Q: The target is a DUF2185 domain-containing protein from Pseudomonadota.

Target sequence: MNPWPFSDPPNIAVIANKNFFTGDNWIAYVSHDEDDGGWQFHGPESNPSESDMVLVSLASIAEHDPNVCALADLPLGWRAWRDTKESIWQRAPA

Starting nanobody, numbered sequentially along the chain: DVQLQASGGGSVQAGGSLRLSCVASQNVFPSPNVGWYRQVPGSQRERVALIYYGRLLYAGSVEGRFTISRDNAKNSIYLQMNNLKPEDSAVYYCRAALEGSYWGQGTQVTVSS

In silico complex, binder last:
Amino acid sequence: MNPWPFSDPPNIAVIANKNFFTGDNWIAYVSHDEDDGGWQFHGPESNPSESDMVLVSLASIAEHDPNVCALADLPLGWRAWRDTKESIWQRAPA
Amino acid sequence: DVQLQASGGGSVQAGGSLRLSCVASQNVFPSPNVGWYRQVPGSQRERVALIYYGRLLYAGSVEGRFTISRDNAKNSIYLQMNNLKPEDSAVYYCRAALEGSYWGQGTQVTVSS
Repeated sequence: MNPWPFSDPPNIAVIANKNFFTGDNWIAYVSHDEDDGGWQFHGPESNPSESDMVLVSLASIAEHDPNVCALADLPLGWRAWRDTKESIWQRAPA
Repeated sequence: DVQLQASGGGSVQAGGSLRLSCVASQNVFPSPNVGWYRQVPGSQRERVALIYYGRLLYAGSVEGRFTISRDNAKNSIYLQMNNLKPEDSAVYYCRAALEGSYWGQGTQVTVSS
């Protein structure tokens, strides 16, 4: 078993969309928020208030989409995005 | 300068209830991102309940037991905590995200078995 790559505990609550887990949506946008220290995971839709948002564990995100683990070193106050679920993550300060 | 003051903590037996309040000195709670966090010493602060872009979000460990609410006329948010468990013991912090992050100083909740 690979070690857990994030500095955050696996059970920390992160903002996500329940549609990631039902099949037709994917994680396109990630933020590591400086102001509360937390993570957010969003789909390709442009307006987050229209999604079915939930709090889930960070571990459930990493289990669902292991490519998210490439962002384990994303600094506080940074964001990452990708154009398809197979694309390499792009990163910038938020 | 915005000040948030959290109150309503205390000691209760398991199965009990508490209601936390957070009052702001300015009107910050219409923000699209407000809520309650908690922290146990030595652990990272964690999200408990949020009002986030019109949605009520709850950590799985509290869903069905805790209810967040907002009263904009009183510049306040609340956390009703029912059926409390010892694992809910923590310092609870309120937060409003408006051009930055405003935090309350915390209120201690202690749940004995």

A: All structures and binding outcomes here are computed, not measured.

Q: I only have budget for variants predicted to improve binding. Does valine in place of the binder's Tyr52 qualify?

A: It doesn't; predicted binding drops sharply. Tyr52, in CDR2, lies against the target's Ile15 and Met53 and hydrogen-bonds to its Gln40. The variant has no reliable pose, but valine is probably too short to span that surface, and its side chain cannot hydrogen-bond.

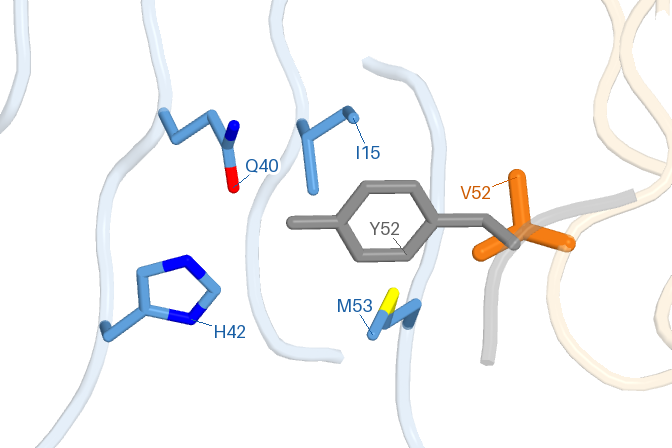
Valine in place of Tyr52 near Ile15, Gln40 and Met53, with the old side chain gray, the new one orange and target residues blue. Dashes in these pictures mark polar contacts in a single prediction; the text goes by what most predictions agree on, which may be fewer bonds.

Q: Would glutamate in place of the binder's Arg95 tighten or loosen the modelled grip?

A: Loosen it greatly. Arg95, in CDR3, forms salt bridges with the target's Asp35 and Asp36. No dependable pose emerges with glutamate, whose negative charge would presumably repel both.

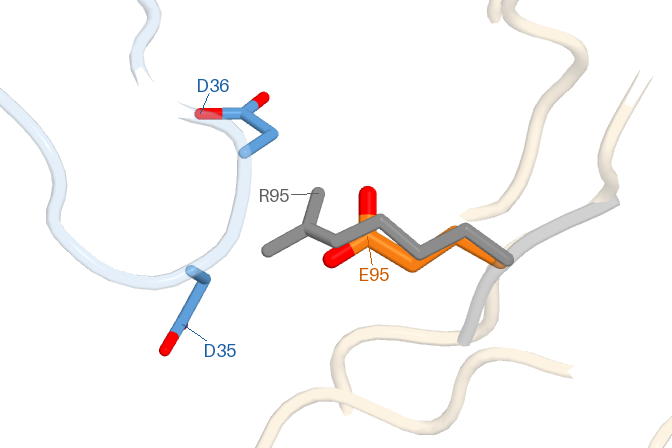
Glutamate in place of Arg95, near the target's Asp35 and Asp36.

Q: What do threonine in place of Tyr52 and proline in place of Ala59, both in CDR2, do to the predicted strength of the complex?

A: They weaken it severely, leaving the binder's placement uncertain. Threonine, like valine, may lack tyrosine's reach. Ala59 only grazes the target's Leu55, but proline could strain the binder's backbone, so either edit might be responsible.

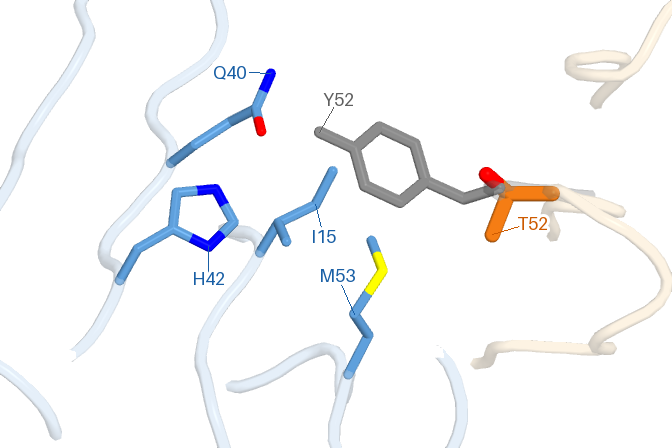
Threonine in place of Tyr52, near the target's Ile15, Gln40 and Met53.

Q: True or false: with tyrosine in place of its Arg55, the nanobody is predicted to bind less tightly.

A: False; predicted binding is roughly equal. This CDR2 arginine just brushes the target's Glu50 and Ser51. Tyrosine rests against the target's Glu50 and Met53, and the binder's Gln44 adds packing on the target's Asp8. The extra contact brings no clear benefit, so the starting design stays.

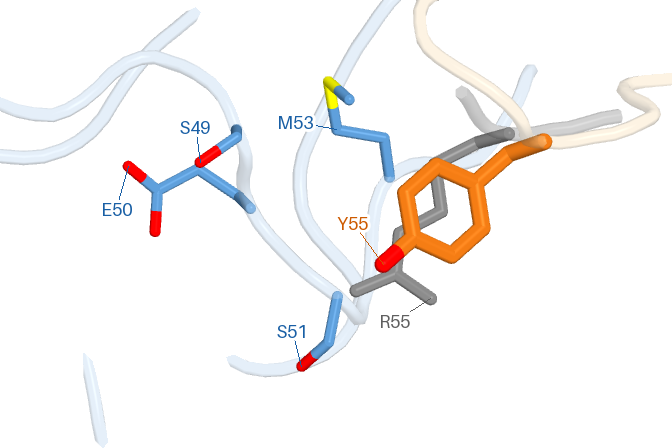
Tyrosine in place of Arg55, near the target's Glu50, Ser51 and Met53.

Q: With lysine in place of its Ala97, is the binder expected to hold on as well as before?

A: Yes, and much better. Ala97, in CDR3, makes no lasting contact, whereas lysine reaches the target's Asp35, packs against it and forms a salt bridge. Another positive charge seems to suit this acidic loop. This variant becomes the best design so far.

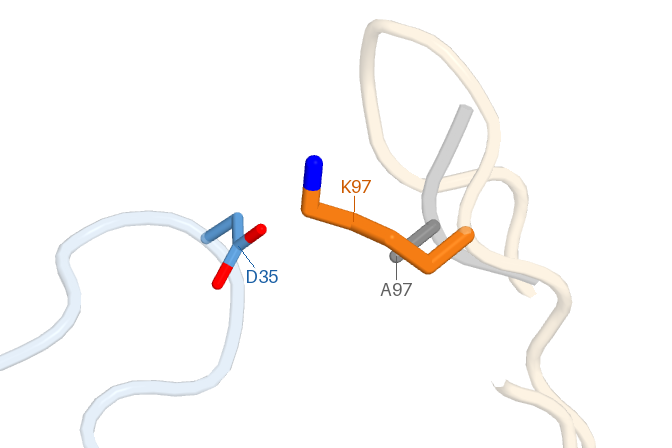
Lysine in place of Ala97, near the target's Asp35.

Q: Explain whether serine in place of the binder's Arg95 gains or loses predicted affinity against that design.

A: It loses a great deal. The arginine's salt bridges to the target's Asp35 and Asp36 disappear, and serine finds no stable partner. The binder's Lys97 picks up Asp36 but apparently cannot compensate. Since a neutral residue also costs so much, the arginine itself looks important.

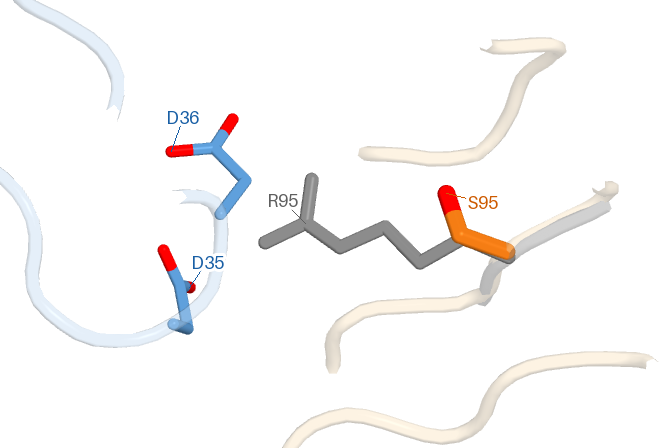
Serine in place of Arg95, near the target's Asp35 and Asp36.

Q: Does serine in place of the binder's Arg55 qualify as a predicted improvement?

A: It qualifies; predicted binding goes up. In the Lys97 design, Arg55 lies against the target's Glu50 and Ser51 and hydrogen-bonds to the Ser51 backbone. Serine bonds to the Glu50 backbone instead, while the binder's Tyr52 slips off the target's Met53. A small polar group may fit more easily here, though the contacts alone don't explain the gain. The best design so far now carries Ser55 and Lys97.

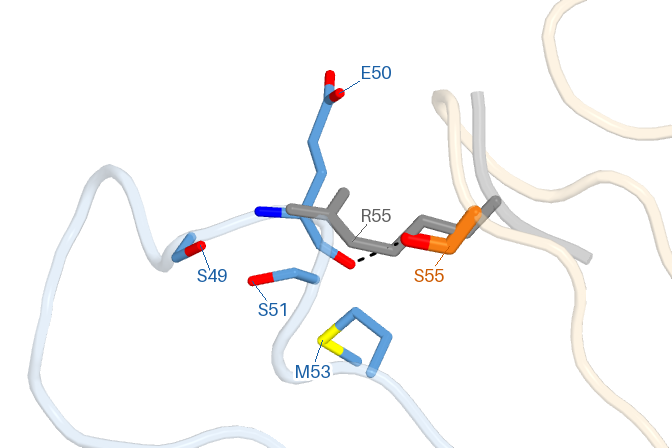
Serine in place of Arg55, near the target's Glu50, Ser51 and Met53.

Q: Would isoleucine in place of the binder's Leu57, with arginine in place of its Ser101, tighten or loosen the computed grip?

A: Loosen it drastically, with no trustworthy pose. Leu57, in CDR2, sits on the target strand formed by Met53, Val54 and Leu55, while Ser101, in CDR3, hardly meets the target's Asp35. Isoleucine's branching near the backbone might spoil the fit, or arginine might crowd CDR3. This variant can't separate the two.

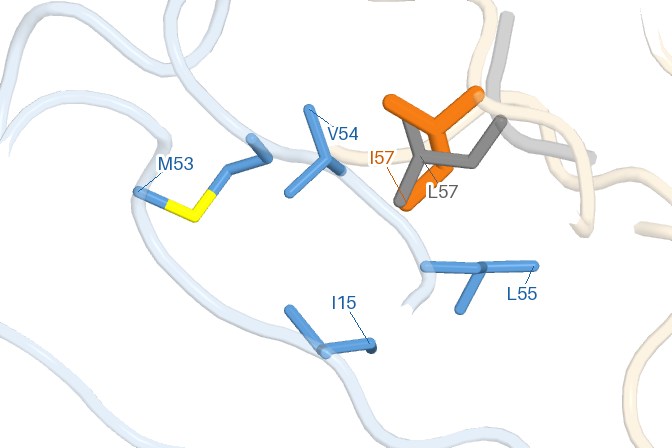
Isoleucine in place of Leu57, near the target's Met53, Val54 and Leu55.

Q: What does asparagine in place of the binder's Tyr58 do to the complex's predicted strength?

A: Nothing notable. Both residues only skim the target's Leu55, so this CDR2 ring seems to contribute little. The edit isn't kept.

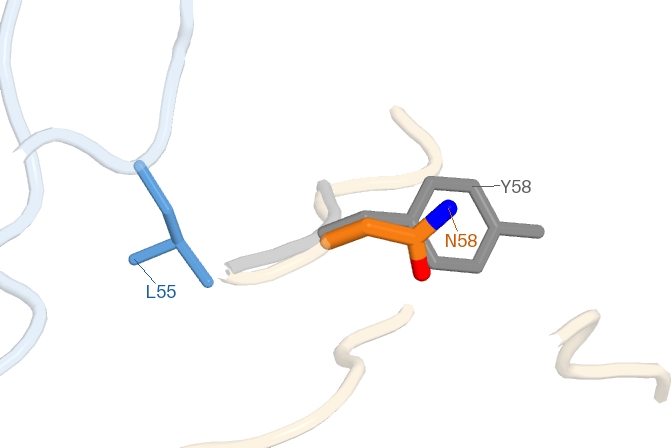
Asparagine in place of Tyr58, near the target's Leu55.

Q: True or false: with glutamine in place of Ser55 and glycine in place of Lys97, the nanobody is predicted to bind less tightly than the best design so far.

A: True, it is predicted to bind less tightly. Glutamine trades serine's bond for backbone hydrogen bonds to the target's Ser51 and Met53, and both it and the binder's Tyr52 pack on Met53. Glycine gives up the salt bridge to the target's Asp35, and the binder's Arg95 lets go of Asp36. Given lysine's earlier benefit, its removal is the likelier cause, though glutamine may share the blame.

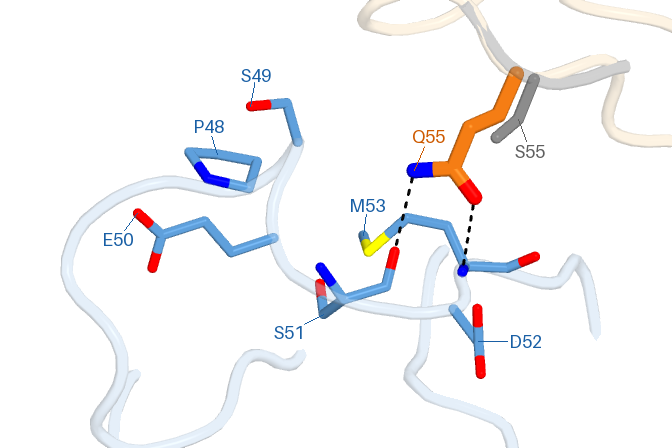
Glutamine in place of Ser55, near the target's Glu50, Ser51 and Met53.

Q: With tyrosine in place of its Leu57, does the modelled binder still hold on as well?

A: No, it is predicted to hold on far less well. Leucine's packing on the target's Met53, Val54 and Leu55 gives way to an uncertain pose. The spot may need leucine's particular shape, which a large, flat ring cannot copy.

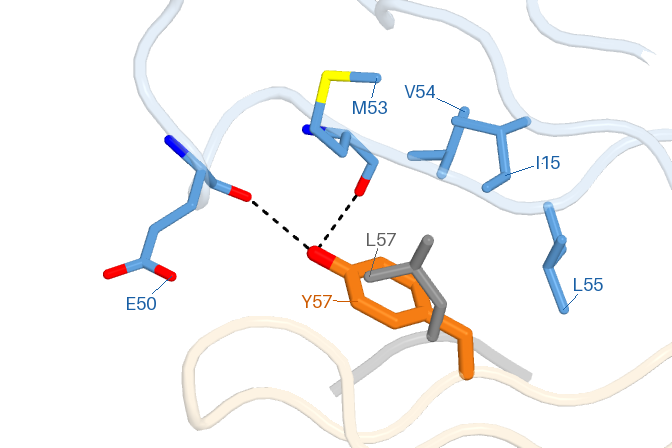
Tyrosine in place of Leu57, near the target's Met53, Val54 and Leu55.

Q: Explain whether phenylalanine in place of the binder's Tyr52, with glutamine in place of its Leu57, gains or loses predicted affinity.

A: It loses heavily. Phenylalanine covers the target's Ile15 and Met53 but lacks the hydroxyl that bonds to Gln40. Glutamine still lies on the target's Val54 and Leu55 and bonds to the backbone of Met53 and Leu55, but puts a polar group on a greasy patch.

Elsewhere, the binder's Leu50 gains contact with the target's Leu55, and its Tyr53 with the target's Glu50. The binder's Gln44 leaves the target's Ile12, and its Ser55 loses its backbone bond. Either edit could account for the drop.

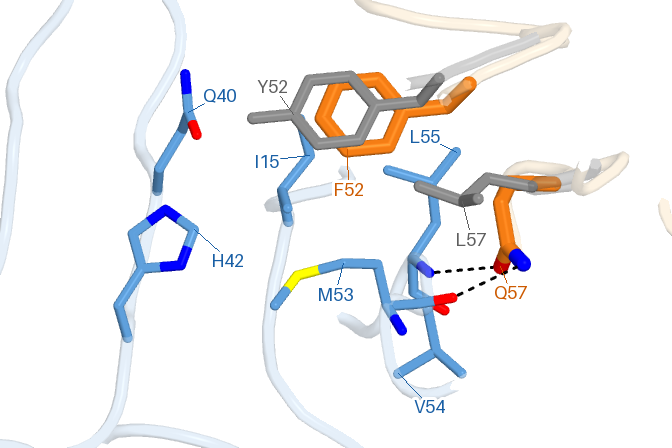
Glutamine in place of Leu57 and phenylalanine in place of Tyr52, near the target's Ile15, Gln40, Met53, Val54 and Leu55.

Q: Does arginine in place of the binder's Leu57 earn a place in my budget?

A: It doesn't; predicted binding falls steeply, and no convincing pose is found. A long, charged side chain is probably a poor substitute for leucine against the target's hydrophobic Met53, Val54 and Leu55.

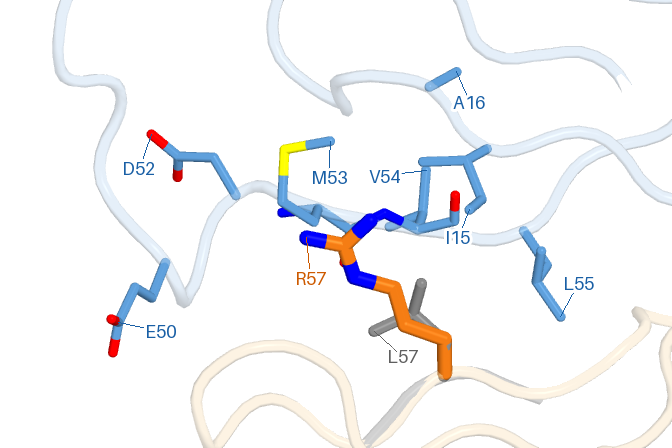
Arginine in place of Leu57, laid onto the earlier design's pose near the target's Met53, Val54 and Leu55.

Q: Would alanine in place of the binder's Ser101 tighten or loosen the predicted grip?

A: Neither, likely. Serine makes only glancing contact with the target's Asp35, while alanine packs against it, and the binder's Tyr52 regains the target's Met53. Either small side chain seems acceptable, and serine stays.

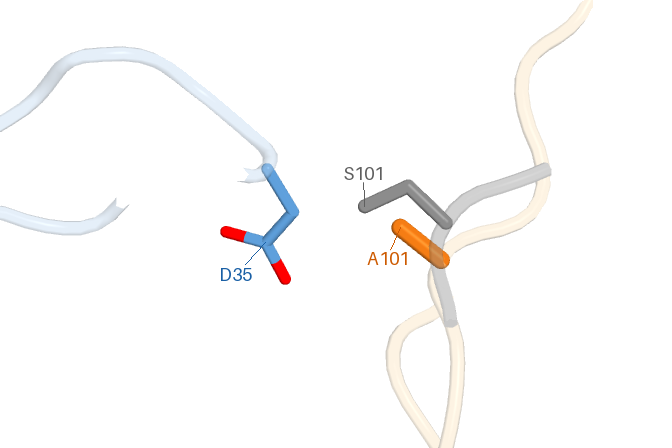
Alanine in place of Ser101, near the target's Asp35.

Q: What do asparagine in place of Pro30, in CDR1, and lysine in place of Gly100, in CDR3, do to the predicted strength of the complex?

A: They strengthen it. Neither position touches the target consistently before or after, so contacts offer no explanation. Lysine might add long-range attraction to the acidic target, or either edit might alter a loop's shape, but neither can be credited alone. Both join the best design so far.

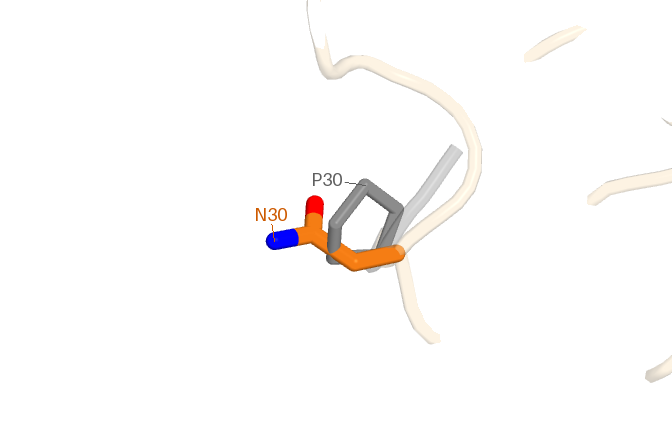
Asparagine in place of Pro30, with no target residue close enough to be drawn.

Q: True or false: with isoleucine in place of Leu50 and arginine in place of Tyr52, both in CDR2, the nanobody is predicted to bind less tightly than that design.

A: True, and by a wide predicted margin. Leucine packs on the target's Ile15 and Leu55, whereas isoleucine scarcely reaches Ile15. Arginine keeps tyrosine's contacts with the target's Ile15 and Gln40, drops Met53 and adds a salt bridge to Glu50, which the binder's Tyr53 now also touches. The lost hydrophobic packing plausibly outweighs the new charge pair, though each edit's share is unknown.

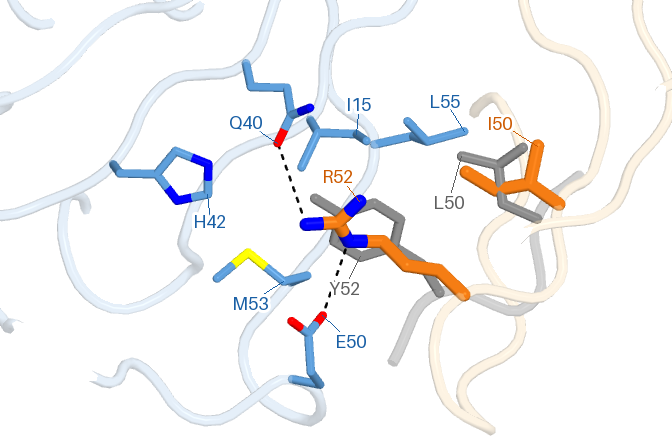
Arginine in place of Tyr52 and isoleucine in place of Leu50, near the target's Ile15, Gln40, Glu50, Met53 and Leu55.

Q: Which design comes out best overall?

A: The one with asparagine in place of Pro30, serine in place of Arg55, lysine in place of Ala97 and lysine in place of Gly100. It is predicted to bind far better than the start, with a confidently modelled interface.

Its sequence: DVQLQASGGGSVQAGGSLRLSCVASQNVFNSPNVGWYRQVPGSQRERVALIYYGSLLYAGSVEGRFTISRDNAKNSIYLQMNNLKPEDSAVYYCRAKLEKSYWGQGTQVTVSS

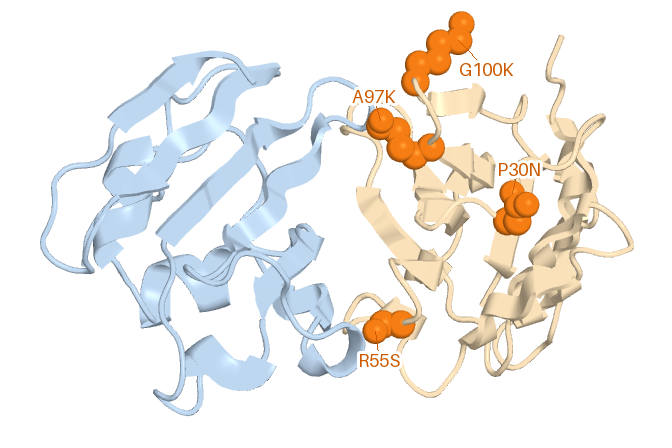
The final complex, with the target pale blue, the binder pale orange and side chains that differ from the start as orange spheres.

Q: What does this target want from a binder?

A: The predictions favor positive charge facing the target's acidic Asp33, Asp35 and Asp36. The binder's Arg95 bridges Asp35 and Asp36, and its Lys97 reinforces Asp35. Its framework Arg47 pairs with Asp33 and Asp36, its Tyr37 and Trp103 also meet Asp36, and its Gln44 and Glu46 rest on the target's Ile12, though no variant tests those framework positions.

They also favor well-fitted hydrophobic side chains over the target's Ile15, Met53, Val54 and Leu55. The binder supplies Leu50, Leu57 and Tyr52, whose hydroxyl also reaches the target's Gln40. Serine is the preferred residue of those tried at binder position 55, while positions 58 and 101 show some tolerance. Asn30 and Lys100 are favored as a pair, without direct contact.

The predictions argue against removing or reversing the binder's charge at 95, shrinking its Tyr52, or putting a bulky or charged residue at 57. Extra contacts alone are no sign of better predicted binding, especially when they come at the expense of these anchors.